# Mutating a nanobody against a Pasteurellaceae single-stranded DNA-binding protein

The target was single-stranded DNA-binding protein from Pasteurellaceae, possibly just one domain of it.

Target sequence: MSNQNINQYLLKVQVFATSRIDERSGVSQKTGKDWFIRTQEAYIDLGGQFPVMVKIPLQKDQIPYGPGNYYVQSG

Starting nanobody, numbered sequentially rather than by an antibody scheme: QVQLQESGGGLVQAGGSLRLSCTTSGLTDSLLALSWFRQAPGEEREFVGAIAWIGGRADYADSVKGRFTISRDNAKNTFYLQMNSLKTEDTAVYYCAAIVLDPRGGRRIFEYWGQGTQVTVSS

Co-folded model of the target and the binder:
């Protein structure tokens, strides 16, 4: 018997061409070390009333994810 | 290897409270969100709520909003579902799921599920 109920929704992440990319950096006053945080906005549809905004972690020199829809890989 | 395990389920009277845990392993910087779902016998699996990994913003199904709260222990890879003012309609197997973006640049996301924990609310 197959479980059909899980397959009735399409979990997706959407990245927009205008998605915000946040970069923050500084020097820790406690340790004196440089720190760097870079994230890219995306939206995930989890079956609730509204998509949830999530932040994709980016490496310092990483090319951001391209705009478009990202889907669950069927196994 | 991503693995999820729910715990904390049990029998509770209506109006009571229960806290579920989702213990994770193998999750690193690629996690986008942790979600809770539930399924009662003979029914479709239902979204309960989710919390974003970065920023910690949570969202909930209307049926549980104001009663359930998702939180995260930053010192451990453990997420919680605090369930208050429980109703018999909340009786279900509760699952946690991790939503992970494919780090190799494909247009894919991965969904990993726990085995579930039973919550039974008696009147």
């Amino acid at each position: 018997m197959s479980n059909q109920n899980i397959n009735q929704y399409l979990l997706k992440v959407q990245v927009f061409a205008t998605s915000r990319i946040d970069e923050r950096s500084g020097v820790s006053q406690k340790t004196g070390k440089d720190w760097f945080i870079r994230t890219q906005e995306a939206y995930i549809d989890l079956g609730g009333q509204f998509p949830v905004m999530v932040k994709i972690p980016l490496q310092k020199d990483q090319i951001p994810y391209g705009p478009g829809n990202y889907y669950v890989q069927s196994g | 290897q991503v693995q999820l395990q729910e715990s904390g389920g049990g029998l509770v009277q209506a109006g009571g409270s229960l806290r579920l845990s989702c213990t994770t392993s193998g999750l690193t910087d690629s996690l986008l969100a942790l979600s809770w779902f539930r399924q009662a016998p003979g029914e479709e699996r239902e979204f309960v709520g989710a919390i974003a990994w970065i920023g910690g913003r949570a969202d909930y199904a209307d049926s549980v909003k104001g009663r359930f709260t998702i939180s995260r222990d930053n010192a451990k890879n453990t997420f919680y579902l605090q369930m208050n003012s429980l109703k018999t309609e909340d009786t279900a197997v509760y699952y946690c799921a991790a939503i992970v973006l494919d780090p190799r640049g494909g247009r894919r996301i991965f969904e990993y599920w726990g085995q579930g924990t039973q919550v039974t609310v008696s009147s």

Every structure and binding effect described here was computed, and none was measured.

## D59→L

The first mutation, D59→L in the nanobody's CDR2, was predicted to be neutral. It exchanged a carboxylate for a hydrophobic side chain of similar size. Neither the starting design nor the mutant could be placed reliably on the target, so there were no trustworthy contacts to compare. The starting design remained the parent, the sequence from which further mutants were made.

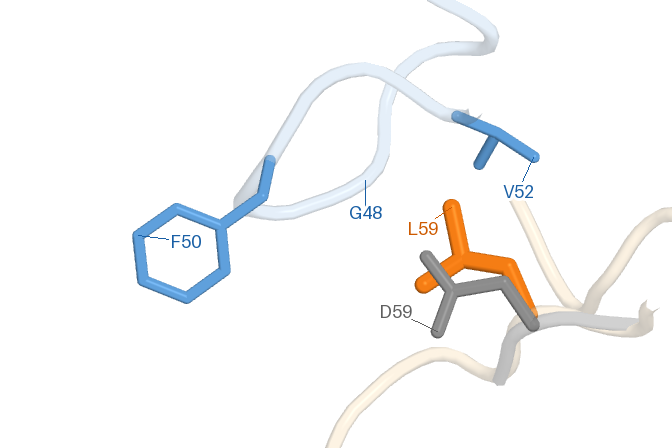
D59→L with target residues G48, F50 and V52, showing the old side chain in gray, the new one in orange and the target's residues in blue. Each close-up shows one of several predicted models, with close polar atoms joined by dashes; only those that persist from model to model count as bonds in the text.

## D59→R

Reversing the charge at the same position with D59→R left the nanobody about as likely to bind, by the model. Its position on the target was still uncertain, and the parent kept its aspartate.

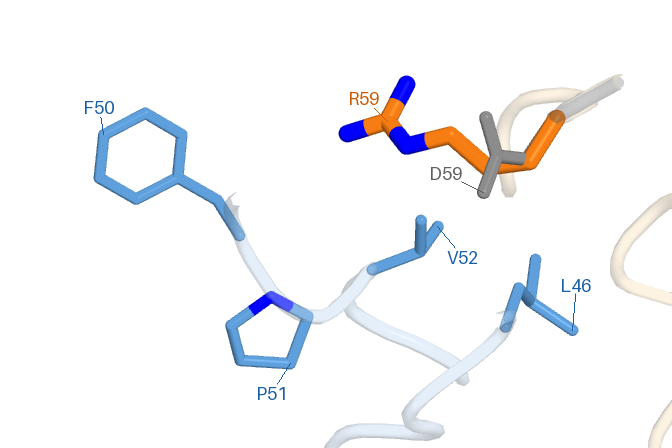
D59→R, with the old binder laid onto the new pose, and target residues L46, F50, P51 and V52.

## L32→R

In CDR1, L32→R was predicted to be harmful. A compact hydrophobic side chain had become a long, charged one, but with neither design convincingly docked, the loss could not be traced to a contact. Leucine was retained.

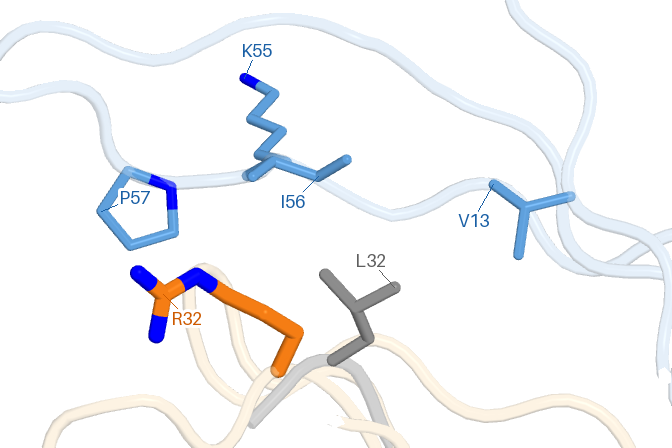
L32→R with target residues V13, K55, I56 and P57.

## R108→V

The CDR3 mutant R108→V outperformed its parent in silico. For the first time the nanobody adopted a well-defined pose, with the new valine resting against target Q73.

Next door, binder I109 made main-chain hydrogen bonds with target Y71 and Q73. Valine is β-branched and favors an extended backbone, so it may have helped this part of CDR3 lie alongside the target chain, although the arginine version offered no reliable structure for comparison. This mutant became the parent.

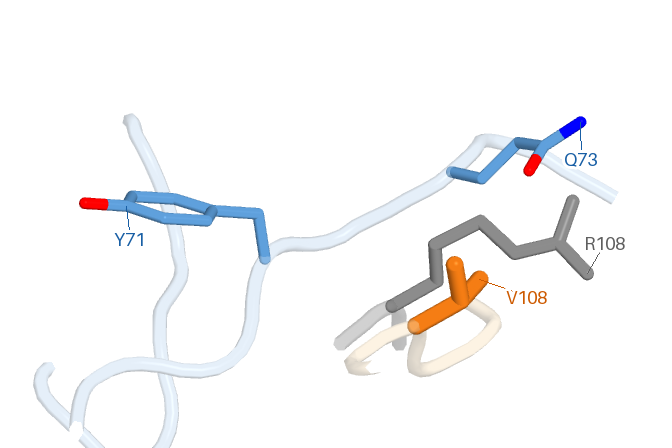
R108→V with target residues Y71 and Q73.

## L32→D

On the new parent, L32→D was predicted to impair binding. Binder L32 had been lying against target I44 and I56, and with aspartate there the complex lost its defined arrangement. Isoleucine side chains offer a carboxylate nothing in exchange for the water it must shed, which was a plausible cause. The mutation was dropped.

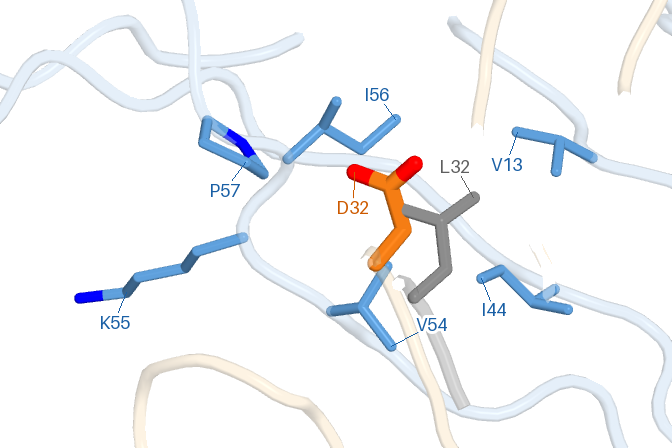
L32→D with target residues V13, I44, V54, K55, I56 and P57.

## L32→Y

With L32→Y, the nanobody was far less likely to bind, by the model. The leucine's contacts with target I44 and I56 gave way to no dependable pose at all. A rigid ring tipped with a hydroxyl may have fitted poorly on an aliphatic patch that accommodated leucine. The parent was unchanged.

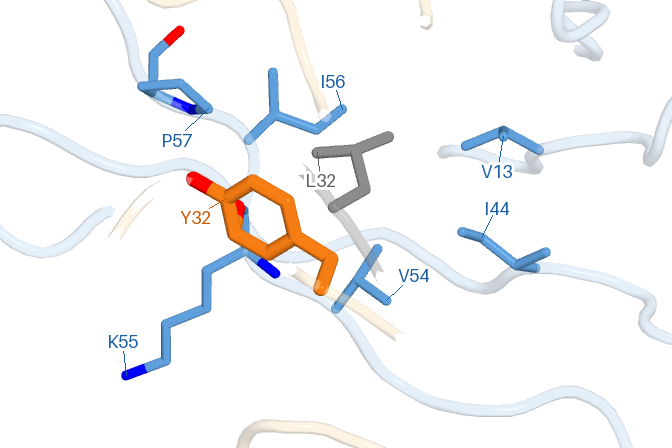
L32→Y with target residues V13, I44, V54, K55, I56 and P57.

## I54→K

The CDR2 mutation I54→K was predicted to be deleterious. In the parent, the isoleucine sat against target T39, K55 and P57, whereas the mutant could not be docked with any certainty. Lysine would have removed a branched hydrophobic surface and brought a positive charge close to target K55. Either effect could have been responsible, and isoleucine stayed.

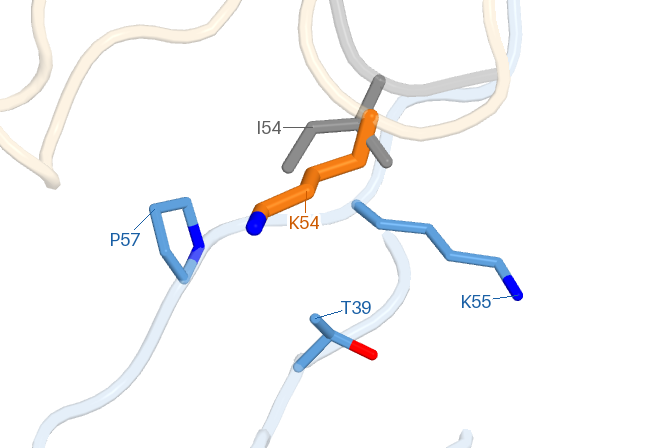
I54→K with target residues T39, K55 and P57.

## L32→W

The L32→W mutant underperformed in silico and was set aside. It had no settled pose in which tryptophan could be seen taking over the contacts with target I44 and I56. The indole may have been too bulky, but the smaller tyrosine had fared worse, so volume alone did not account for the results at this site.

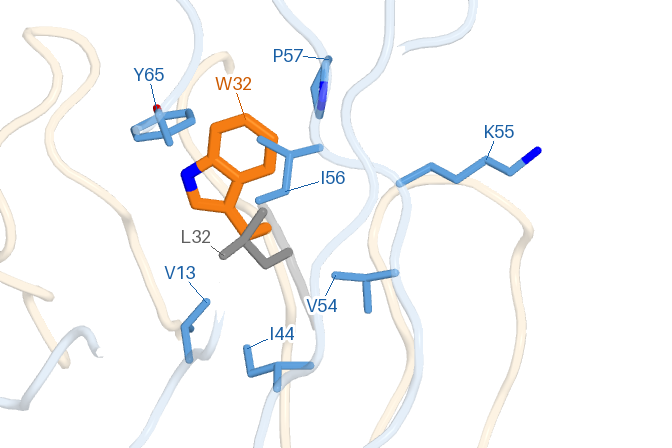
L32→W with target residues including V13, I44, V54, I56 and Y65.

## L32→M

The conservative exchange L32→M was predicted to be harmful. Methionine is hydrophobic and close to leucine in volume, yet the nanobody's placement again became uncertain. Charged, aromatic and flexible replacements had now all lost to leucine, which suggested that its compact, branched shape suited the surface formed by target I44 and I56. The parent kept L32.

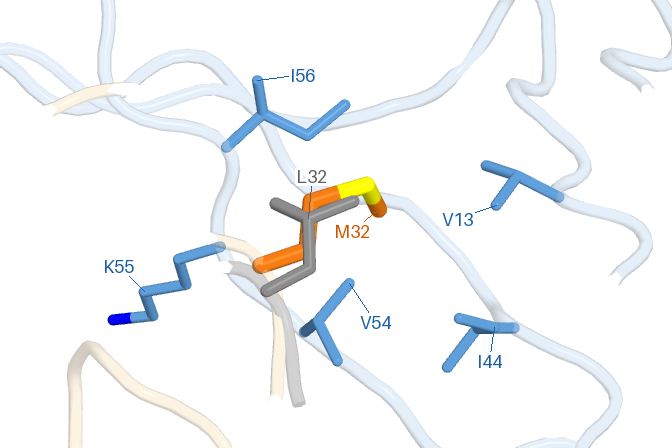
L32→M with target residues V13, I44, V54, K55 and I56.

## D59→N

Removing a CDR2 charge with D59→N was predicted to be harmless. Aspartate and asparagine both leaned on target V52, a contact that apparently did not depend on the charge. That agreed with the neutral leucine and arginine mutants, although those had been made before there was a defined pose. The mutation was not carried forward.

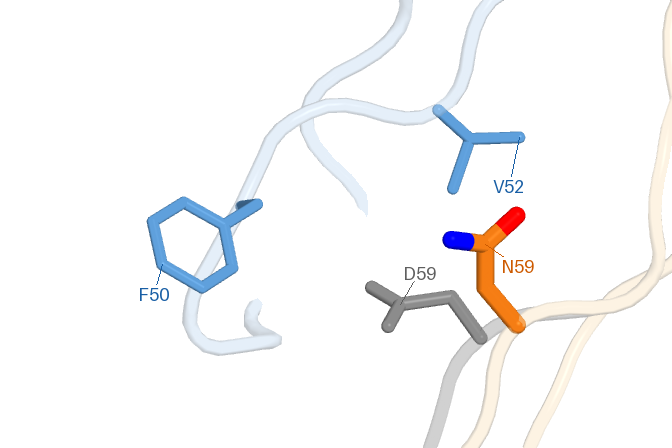
D59→N with target residues F50 and V52.

## I109→F

In CDR3, I109→F was predicted to improve binding greatly. The isoleucine had touched target V13, Y71 and V72. Phenylalanine kept V13 and V72, left Y71, and reached I56, Y65 and Y70. The ring probably filled this mixed aliphatic and aromatic site more completely.

The pose shifted as well. Binder residue 109 retained its main-chain hydrogen bonding to target Q73 but lost that to Y71. Binder R107 gave up hydrogen bonds to the backbone of target P67 and Y71 and settled against Y65. Meanwhile, binder E111 gained main-chain pairing with target Q73, and binder A50 met target V52. A single mutation produced the gain, but some of it may have come through this rearrangement. The mutant became the parent, carrying both V108 and F109.

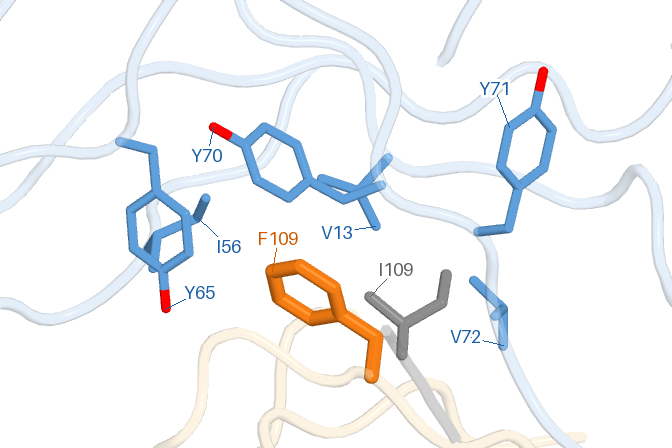
I109→F with target residues V13, I56, Y65, Y70, Y71 and V72.

## A33→V, R107→G and E111→L

Made together, A33→V in CDR1 and R107→G and E111→L in CDR3 were predicted to be beneficial. Binder A33 had only grazed target V54, and the larger valine made proper contact with it, while binder L32 lost its own contact with that residue. At position 111, side-chain packing moved from target V72 to target L11, and the main-chain hydrogen bonds to target Q73 and G75 survived.

The glycine gave up interactions. Binder R107 had lain against target Y65 and Y70 and hydrogen-bonded to the backbone of I63, whereas G107 merely brushed the tyrosines. Better hydrophobic matching at 33 and 111 was a reasonable reading, but no mutation was tested alone, so none could take the credit. All three passed into the new parent.

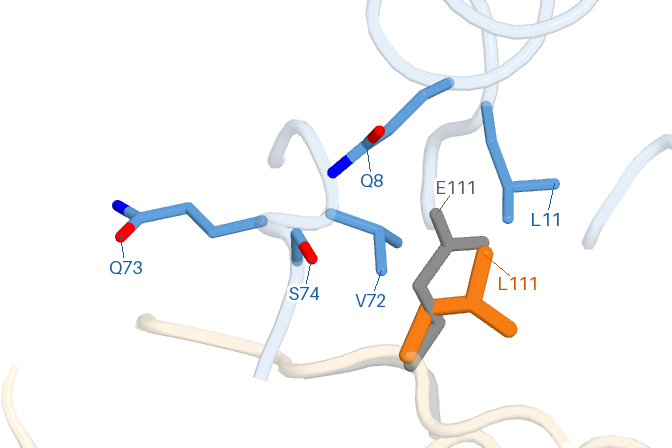
E111→L with target residues Q8, L11, V72, Q73 and S74.

## S35→T, I99→E and Y112→T

The combination of S35→T in CDR1 with I99→E and Y112→T in CDR3 underperformed badly in silico. In the parent, binder S35 had been just within reach of target L46, I99 had packed against target I44 and V72, and Y112 had covered target G75. The mutant had no reliable binding mode.

A glutamate facing isoleucine and valine was the obvious chemical suspect. However, losing the aromatic ring at 112 or adding a methyl group at 35 could also have mattered, and the effects could not be separated. None of the three was kept.

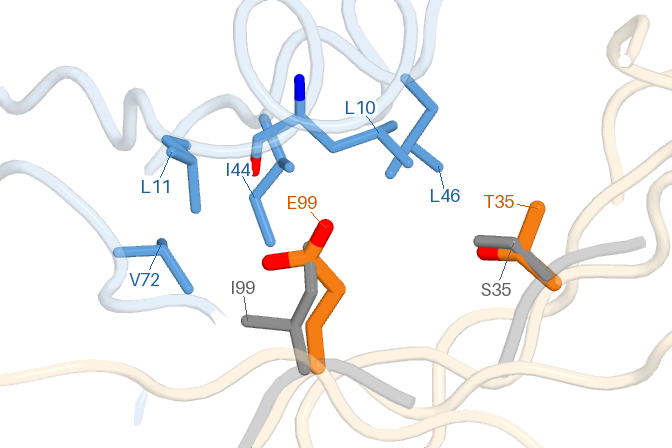
I99→E and S35→T with target residues L10, L11, I44, L46 and V72.

## V108→K

V108→K made no appreciable difference to predicted binding. By this stage the valine only skimmed target Q73, and lysine did the same. The earlier gain from R108→V therefore did not imply a general intolerance of positive charge here. Perhaps the side chain mattered less once F109 anchored the loop, although the contacts did not establish that. Valine remained.

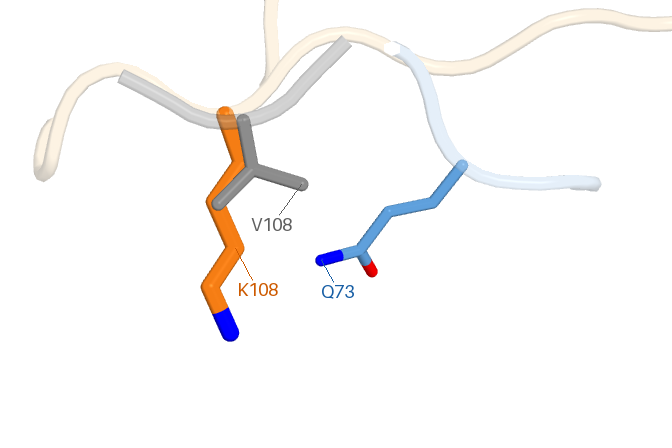
V108→K with target residue Q73.

## P103→Y

The CDR3 mutation P103→Y was predicted to be neutral. Proline had made no persistent contact with the target. Tyrosine lay against target P57 and Q59 and hydrogen-bonded to the backbone of P57, while the backbone of binder G107 picked up a hydrogen bond to target Y65.

These additions did not explain the unchanged outcome. The cost of giving up proline's rigidity might have offset them, and the parent kept P103.

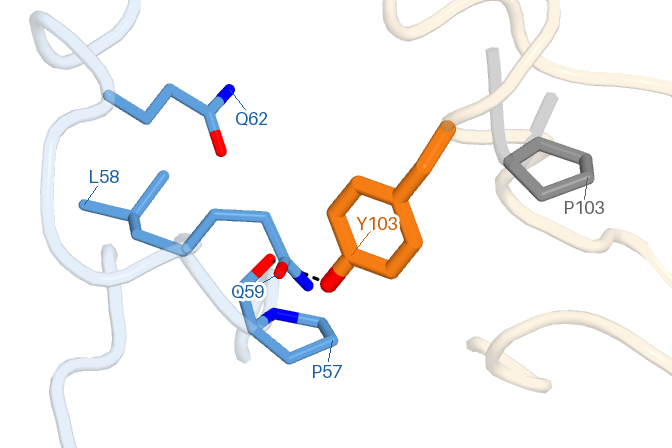
P103→Y with target residues P57, L58, Q59 and Q62.

## R57→N

The CDR2 mutant R57→N performed on a par with the parent in silico. Arginine had made only glancing contact with target M53, and asparagine formed a hydrogen bond to that residue's backbone. Elsewhere, binder V108 closed onto target Q73 and binder D59 came away from target V52. The exchanges seemed to amount to little overall, and the mutation was not adopted.

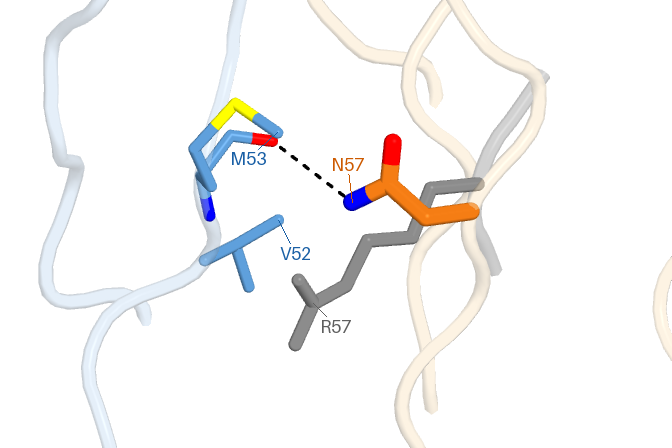
R57→N with target residues V52 and M53.

## G107→F

By the model, G107→F left the nanobody neither more nor less likely to bind. Despite its size, phenylalanine engaged target Y65 and Y70 as marginally as glycine had. Binder L32 regained contact with target V54 and binder V108 with target Q73, without a net benefit. Putting a ring near the tyrosines was evidently not enough to make it pack against them, and glycine stayed.

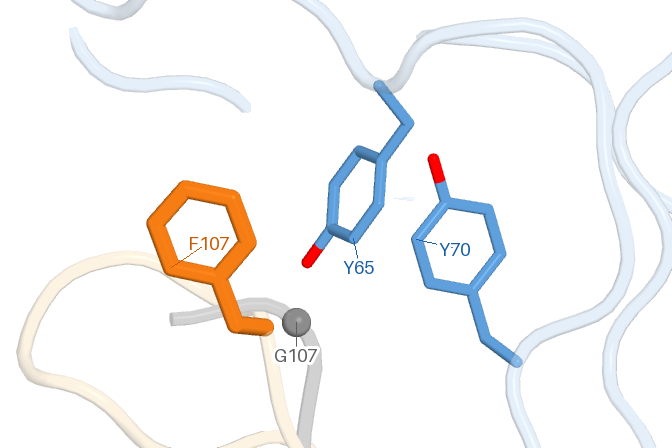
G107→F with target residues Y65 and Y70.

## L32→F, F109→I and F110→I

Together, L32→F, F109→I and F110→I were predicted to be strongly deleterious. In the parent, binder L32 had touched target I56, F109 had occupied the site formed by target V13, Y65, Y70 and V72, and F110 had lain over target Q73 and G75. The mutant could no longer be positioned with confidence.

It reversed the highly favorable I109→F and put a ring at position 32, where tyrosine and tryptophan had both done poorly. Either could have contributed, while the effect of F110→I alone was unknown. The parent was retained.

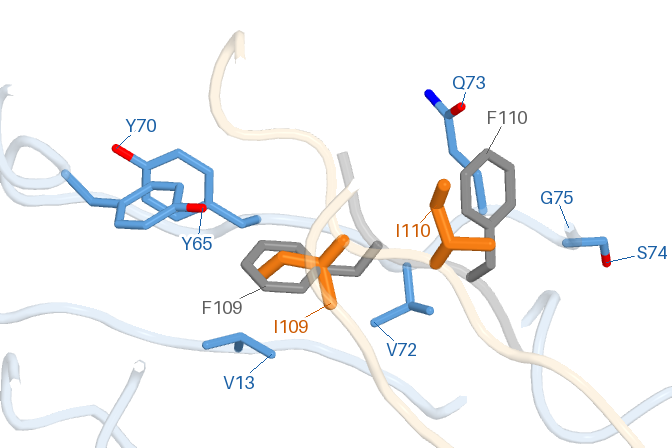
F109→I and F110→I with target residues V13, Y65, Y70, V72, Q73, S74 and G75.

## The final design: A33→V, R107→G, R108→V, I109→F and E111→L

The best design overall carried these five mutations. It far outperformed the starting nanobody in silico, and its interface was predicted with confidence.

Final sequence: QVQLQESGGGLVQAGGSLRLSCTTSGLTDSLLVLSWFRQAPGEEREFVGAIAWIGGRADYADSVKGRFTISRDNAKNTFYLQMNSLKTEDTAVYYCAAIVLDPRGGGVFFLYWGQGTQVTVSS

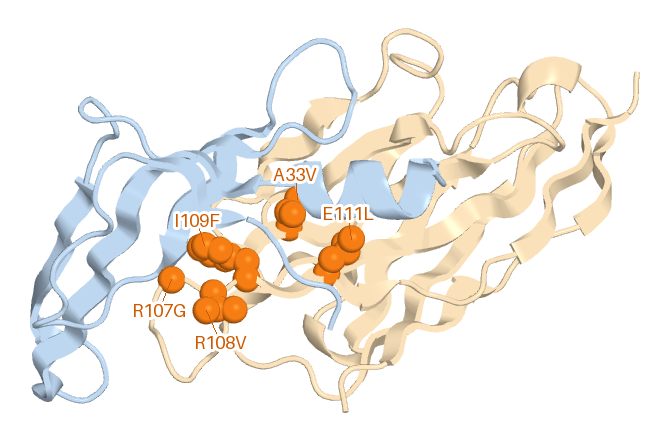
The whole final complex, with the target in pale blue, the binder in pale orange and the side chains that differ from the start as orange spheres.

## What this target wants from a binder

The predictions favored a largely hydrophobic face combined with backbone pairing. In CDR3, the main chain of binder F109 hydrogen-bonded to target Q73, and that of L111 to target Q73 and G75. The clearest side-chain gain came from phenylalanine at 109, seated among target V13, Y65, Y70 and V72. Around it, aliphatic binder residues met aliphatic partners, I99 on target I44 and V72 and L111 on target L11, while the rings of binder F110 and Y112 covered the end of the target chain. Those four positions were only changed in groups, so their individual needs were less certain.

In CDR1 and CDR2, the model preferred branched aliphatic side chains: leucine at 32 against target I56, and isoleucine at 54 against target T39, K55 and P57. Valine at 33, on target V54, arrived as part of a favorable combination. Binder A52 also touched target V54, L101 met target P57, and framework F37 and F47 lay against the target loop around L46, but these four were never varied.

The predictions argued against replacing binder L32, even with methionine, against lysine at 54, and against combinations that put charge into the hydrophobic face or stripped rings from CDR3. Valine at 108 helped early, though lysine later did as well. The single mutations at binder positions 57, 59, 103 and 107 were tolerated but brought no predicted gain, even when they added hydrogen bonds.